# Substitutions in an antibody Fv against a PBP domain-containing protein

The target is a PBP domain-containing protein from Oceanospirillales: MHPIWRSLPLILLLMLLTRSGALYAEQTQIIAHPGVPVSYLSFQQLKAIFTSKQSVWPTGERISLFVLPASHPLQKAFCAEQMRLYCYQLERSWQRLLYSGFGTPPQQVEDERQLVQKVASTPGAIGFARKDYVDTQIKIIRVR

The starting Fv, with VH and VL each numbered sequentially: VH: EVQLVESGGGLIQPGGSLRLSCAASGLTVSDYFMHWVRQAPGKGLEWVSVLVPSGFAYYADSVKGRFTISRNNSKNTLYLQMNSLRAEDTAIYYCARDDEGAFESWGQGTLVTVSS VL: DIQMTQSPSSVSASVGDRVTITCRASQGIYNDLAWYQQKPGKAPQLLIYAASNLFSGVPPRFSGSGSGTDFTLTITSLQPEDFASYYCQQSYSLSSWTFGGGTKVEIK

Computed backbone of the complex, before any changes:
């Protein structure tokens, strides 16, 4: 009998290694400070918040908006998935509000870890993270 | 290396239906704005439809209500379902990957002929 | 929909010539405009994005300019491989991506 059994572990290991990457695109979720008074947002409410057209929560508490640089892959994923637009179009909407003297542009941080930390530590804060990001000090907002 | 390969074109009678496929490799279809663009023989380019990462779709007025863009993420394939075909739908159909409003990658196209 | 009016519809030129193609949008589109080259029997290829940025691998004899409603593609010294059709396309609209009618650059 040829040692067929010796080759099976290697083939199985190679198959496992080749199968580890069968996943889809980066998905995002909306995160908020635990004290934020809502647990869900409509698409239209999300757009109003992230375009800075809505600056307060229903309770009157100010919204603190945190984002990543437009070049960051997670920011691009957020713009396409949650906002259904190019990131430069979102930035253009913020620039219009700034020029008018009305509204505050979002606060930009360097990476996802900083974004999550700012959201967890800032009352009224909202941002985003990868769908598989786990942190007990943030609230997940459902988008309906 | 990004590759987009269209298929499913052919000859069909007016009023018929046809489904085009765009198999992608080197990119994940659900990460991008994915487009269909067509070109009638001897004519210019005409945008047809887009599917955004969220699954929302937009259509050119000329195809609204007749065409449906979709994808199968497990097959990494974009589709265009074309119903109620007309002679003016005769064209080469390209799929294209959008990056920030510019179509950086294109397939080779598939010919759809709707003969009266 | 935003209408893209491209002119001329064709131009006859010789190798070494300067060729200018214009594209006009029916409303302001900022710099949300791309230019494509298409050779007979081939798919289009991106030349210029965001009105003036040269896409990777595109020769520097190609340039784009303009903003708002009026845009220009310029080839500063036409080469044999540049005889092709050229298209502009807007991406400003949130619901449509319209092309210009095209310009065929032909050998004189």

Nothing here is measured: every structure and outcome comes from a computational prediction.

## The light-chain loops at target Q89 and R92

VL Y30 lies against target R92, and VL Y92 makes a backbone hydrogen bond with target Q89. What does VL Y30R/Y92K do?

It is predicted to destabilize the complex, so the starting design remains the current lead. The variant cannot be placed reliably, leaving its contacts unknown. Adding positive charges near target R92 may cause repulsion, though losing the aromatic rings could also matter.

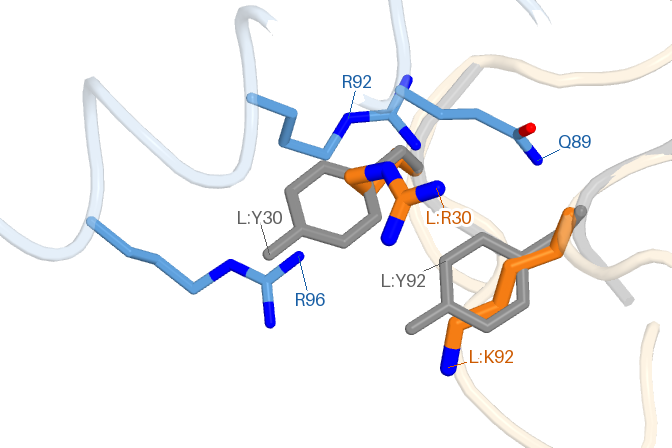
VL Y30R/Y92K is overlaid on the earlier pose near target Q89, R92 and R96, with old side chains gray, new ones orange and target residues blue. These views use one predicted model apiece and draw its polar contacts as dashes; the discussion ignores those that don't recur across predictions.

## CDR-H2 and its surroundings

VH Y58 has no consistent contact with the target. What follows when VH Y58F removes its hydroxyl?

The substitution is predicted to stabilize the complex greatly and is carried forward. The pose shifts, and VH F58 rests against target R84. VH S54 gains contact with target Q27 and A77 and a hydrogen bond to E81, while VH F33 leaves target A80. Without its hydroxyl, the ring may settle more easily along the arginine's aliphatic stem and reseat the loop.

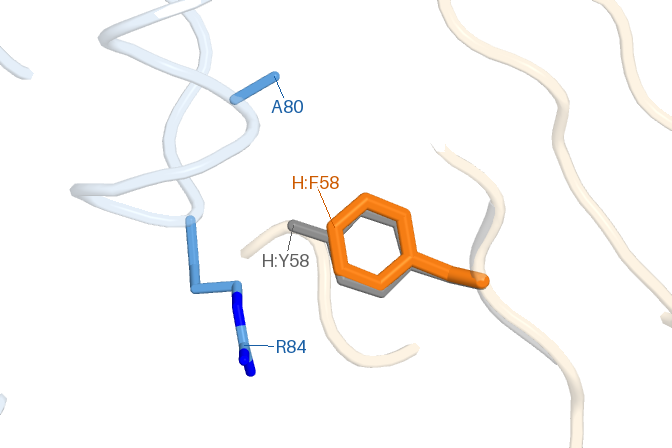
VH Y58F is shown with target A80 and R84, the old binder overlaid on the new pose.

VH S54 now touches target Q27 and A77, with a backbone hydrogen bond to Q27 and a hydrogen bond to E81. VL S93 grazes target R84. How does VH S54L with VL S93Q fare?

The pair is predicted to destabilize the complex severely and is dropped. VH L54 contacts target P73, L74 and A77 and bonds backbone to backbone with E26. VL Q93 finds no lasting partner, and VL L94 loses its main-chain hydrogen bond with target R84. The larger side chains may pull both loops out of register.

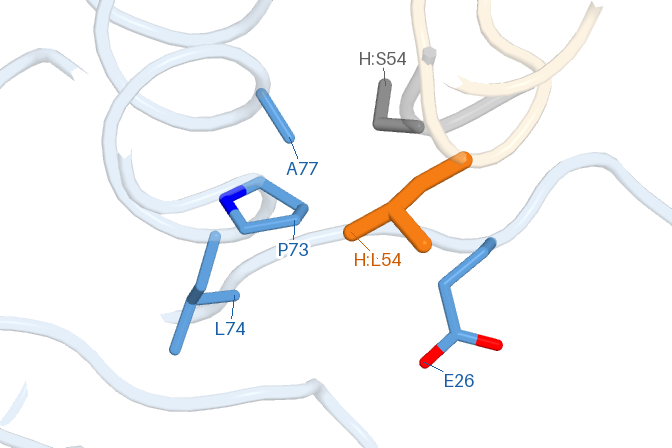
VH S54L is shown with target E26, P73, L74 and A77, the old binder overlaid on the new pose.

VH F33 leans on target Y86, and VH S54 still engages target Q27, A77 and E81. What is the effect of VH F33Y/S54T?

Predicted stability is essentially unchanged, and the current lead stays. VH Y33 still meets target Y86, while VH T54 keeps target A77 and the backbone bond to Q27 but loses E81. Hydrogen bonds from VL D32 to target Y88 and from VL W97 to target Y86 also disappear, as VH E100 gains a backbone bond to target Y88. The lost bonds appear dispensable or compensated.

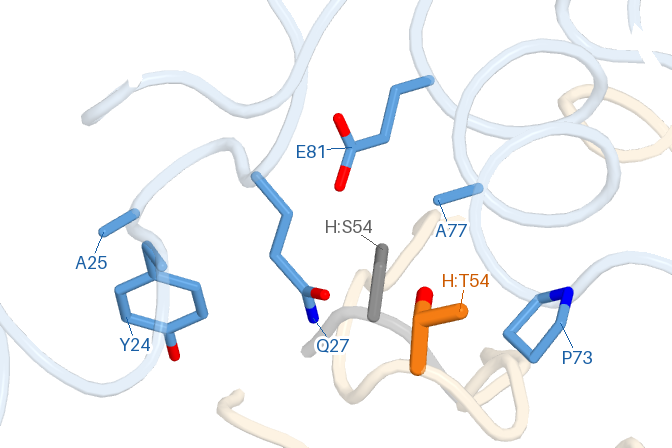
VH S54T appears among target Y24, A25, Q27, P73, A77 and E81.

VL D32 forms a salt bridge with target R92 and hydrogen bonds to Y88 and Q89. What happens when VL D32Q accompanies VH S54Y, which replaces the serine beside target Q27, A77 and E81?

This trial is predicted to destabilize the complex, and neither substitution is kept. In a shifted pose, VH Y54 touches target Q27, P73, L74 and R130 without the serine's hydrogen bonds. VL Q32 still bonds to target Y88 and Q89, but the salt bridge is gone and VL Y30 leaves target R92 and R96. Either the added bulk or the lost charge could be responsible.

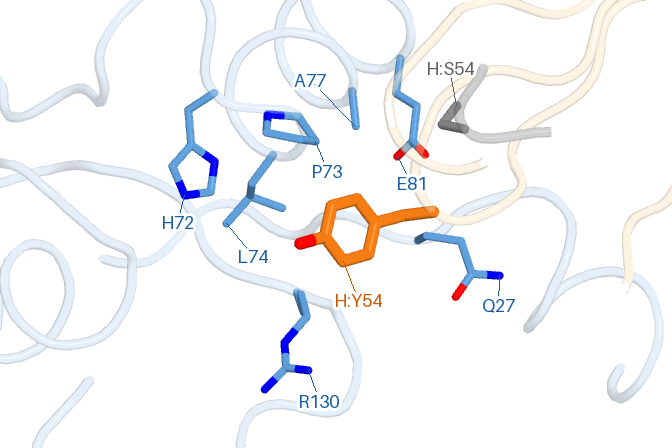
VH S54Y appears among target Q27, H72, P73, L74, A77, E81 and R130.

## The loops around target Y86 and Y88

VH E100 sits against target Y88, while VL S93 only brushes target R84. What comes of VH E100W with VL S93D?

A large destabilization is predicted, so the current lead stands. VH W100 keeps target Y88 and adds a backbone hydrogen bond to it, VL D93 still brushes target R84, and VH S54 loses its packing against target Q27. These modest changes do not explain so large an effect.

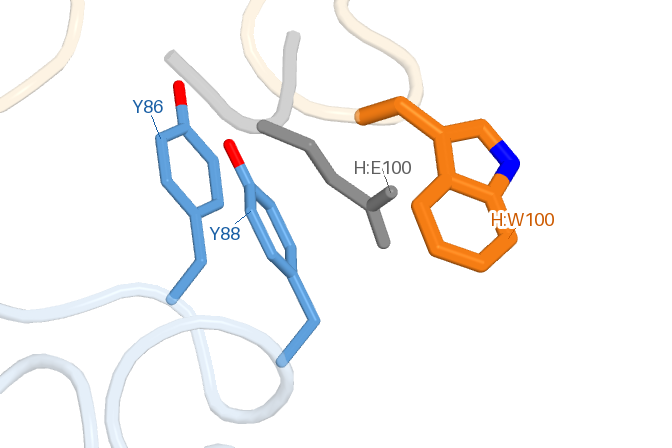
VH E100W is drawn beside target Y86 and Y88.

VH G55 lightly touches target Y24, and VL W97 hydrogen-bonds to target Y86. How does the complex respond to VH G55A with VL W97I?

Together they are predicted to stabilize it, and both enter the current lead. VH A55 only skims target Y24 and Q27, as VL I97 does target Y86. Elsewhere, VH F33 and F58 gain target A80 and VL S95 gains target R84, while VH S54 loses packing with target A77 and VL L94 with target R84. Alanine may stiffen CDR-H2, or isoleucine may let its neighbors approach; the trial cannot separate these effects.

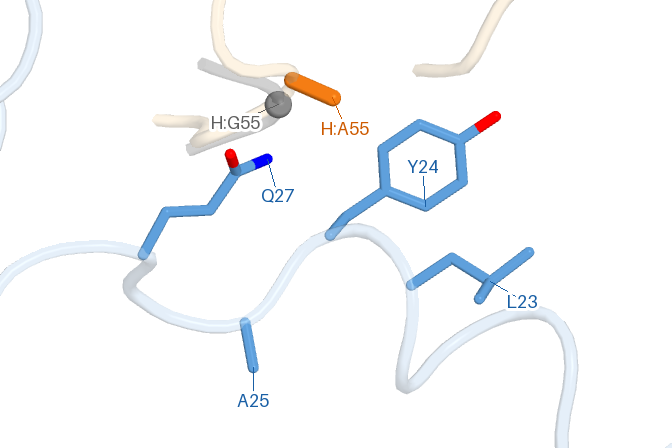
VH G55A is drawn beside target L23, Y24, A25 and Q27.

VH F33 now contacts target A80 and Y86, whereas VH A102 has no regular target partner. What does VH F33Y/A102G bring?

It is predicted to stabilize the complex, and both substitutions are carried forward. VH Y33 touches target Y86 but not A80, and VH G102 has no regular partner either. VH S54 regains target A77, VH E100 reaches target Y86, and VL S93 hydrogen-bonds to the backbone of target R84. Glycine might let CDR-H3 adjust, but neither substitution is tested alone, and the earlier neutral trial with VH F33Y has a different background.

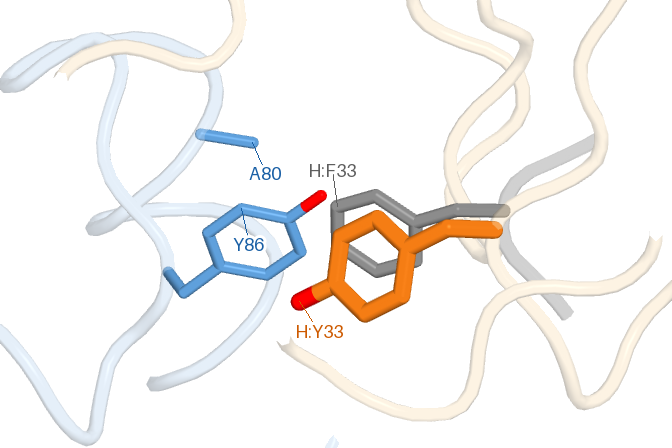
VH F33Y is shown next to target A80 and Y86.

## CDR-L3 and neighboring loops along target A80 to R96

VL L94 nestles among target A80, R84, L85 and Y86, its backbone hydrogen-bonded to that of R84. VH E100 touches target Y86 and Y88. What results from VH E100L with VL L94F?

The pair is predicted to destabilize the complex sharply and is set aside. VL F94 keeps the same neighbors but loses the backbone bond, and VL S93 and S95 also release target R84. VH L100 retains only target Y88. The ring may wedge CDR-L3 away from the target backbone, although the heavy-chain change could contribute.

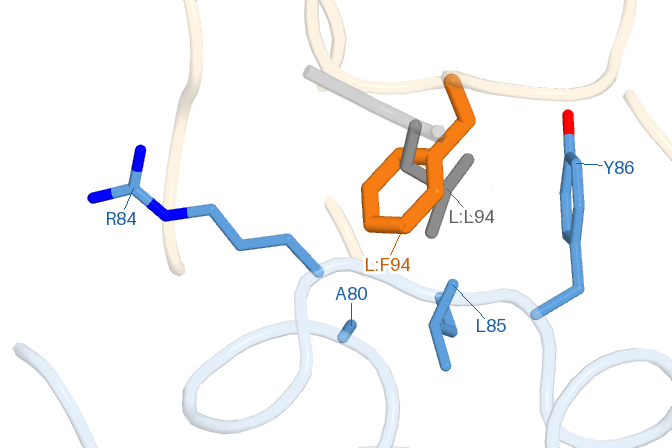
VL L94F is shown among target A80, R84, L85 and Y86.

VH F58 lies along target R84, which VL L94 also holds, together with target A80, L85 and Y86. What if VH F58L is combined with VL L94Q?

The prediction is a much less stable complex, and the current lead is retained. No trustworthy pose emerges, so contacts offer no explanation. Plausibly, losing a flat ring and making a nonpolar contact polar erodes the packing around target R84.

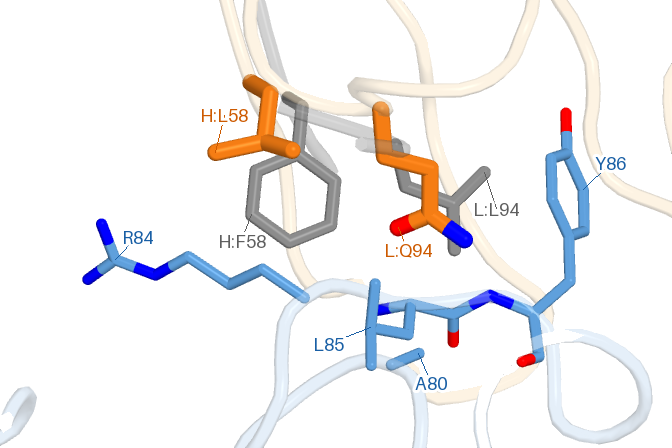
VL L94Q and VH F58L appear with target A80, R84, L85 and Y86.

VL Y30 rests on target R92 and R96, and VL S91 has a backbone hydrogen bond with target Q89. Where does VL Y30F/S91D leave the design?

It is predicted to destabilize the complex and is not kept. VL F30 preserves the arginine contacts, and VL D91 keeps the backbone bond while touching target Y86. VH S70 gains target Y24, but VL D32 loses its hydrogen bond to target Y88. A partly buried carboxylate may be costly, though a role for the missing hydroxyl is not excluded.

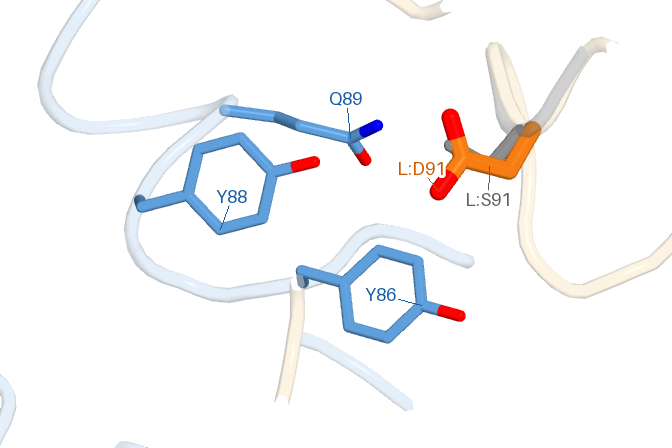
VL S91D is drawn with target Y86, Y88 and Q89.

VH F56 contacts target E26 and E81, while VL L94 fills its site at target A80, R84, L85 and Y86. What does VH F56L with VL L94P do?

These substitutions are predicted to destabilize the complex greatly and are discarded. VH L56 keeps only target E81, VH A55 leaves target Y24, and VH E100 leaves target Y86. VL P94 loses target A80 and the backbone bond to R84. Proline has no amide hydrogen to donate, which may account for that bond's loss and part of the outcome.

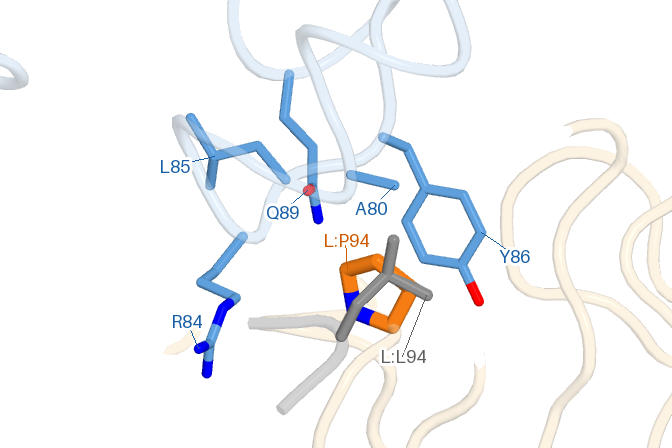
VL L94P is drawn with target A80, R84, L85, Y86 and Q89.

VH E100 spans target Y86 and Y88, and VL Y30 lies against target R92 and R96. How does VH E100D with VL Y30D compare?

Predicted stability stays about level, so the current lead is unchanged. VL D30 forms salt bridges with both arginines, while the shorter VH D100 keeps only target Y88 and VH A55 loses target Y24. Gains and losses may cancel, or exposed salt bridges may offer little over tyrosine packing.

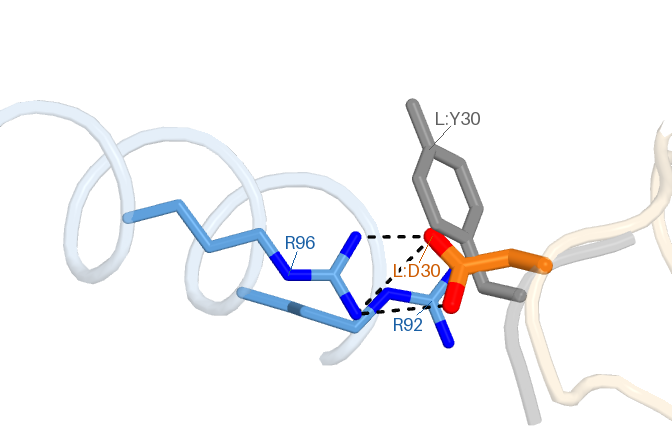
VL Y30D appears beside target R92 and R96.

VL S93 and L94 both hydrogen-bond to the backbone of target R84, with the leucine also touching target A80, L85 and Y86. What is the outcome of VL S93K/L94W?

It is predicted to destabilize the complex severely and is not adopted. The variant has no dependable pose from which to read contacts. Tryptophan may be too large for the leucine's site, and lysine may be repelled by target R84.

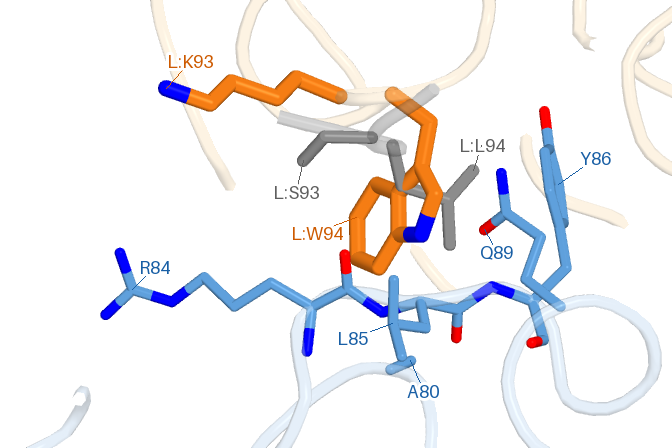
VL S93K/L94W is shown with target A80, R84, L85, Y86 and Q89.

## The whole interface

The best design carries VH F33Y/G55A/Y58F/A102G and VL W97I. Its interface is modelled with confidence, and its complex is predicted to be far more stable than that of the starting design.

Its sequence is: VH: EVQLVESGGGLIQPGGSLRLSCAASGLTVSDYYMHWVRQAPGKGLEWVSVLVPSAFAFYADSVKGRFTISRNNSKNTLYLQMNSLRAEDTAIYYCARDDEGGFESWGQGTLVTVSS VL: DIQMTQSPSSVSASVGDRVTITCRASQGIYNDLAWYQQKPGKAPQLLIYAASNLFSGVPPRFSGSGSGTDFTLTITSLQPEDFASYYCQQSYSLSSITFGGGTKVEIK

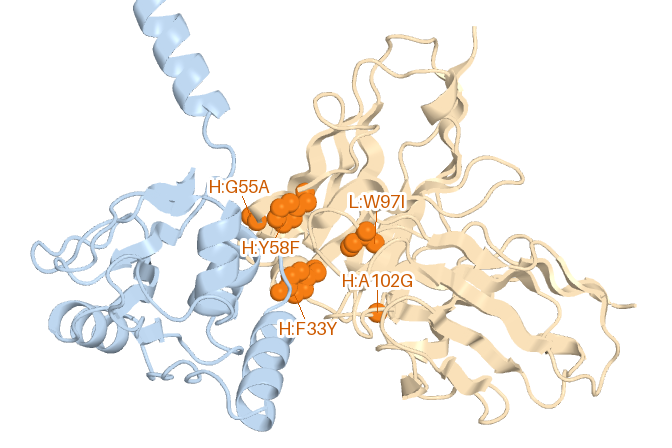
The whole complex is shown with the target pale blue, the binder pale orange and side chains that differ from the start as orange spheres.

The predictions favor a binder centered on target A80, R84, L85 and Y86. Phenylalanine at VH 58, against target R84, has the clearest support because it is the only substitution tested alone. Leucine suits VL 94, with its backbone bond to target R84 intact and serines on either side. VH Y33, D98 and E100 surround target Y86, with the aspartate supplying a hydrogen bond, while the bond from VL W97 appears expendable.

At the edges, the predictions favor small residues at VH 54 and 55 and an aromatic ring at VH 56. They also favor an acid at VL 32 facing target R92, and either tyrosine or aspartate at VL 30.

They disfavor bulk at VH 54, large hydrophobic residues at VH 100, an acid at VL 91, positive charge near the target's arginines, and every tested replacement of VL S93 or L94. Each of these cautions rests on paired substitutions, so the share of any single position remains uncertain.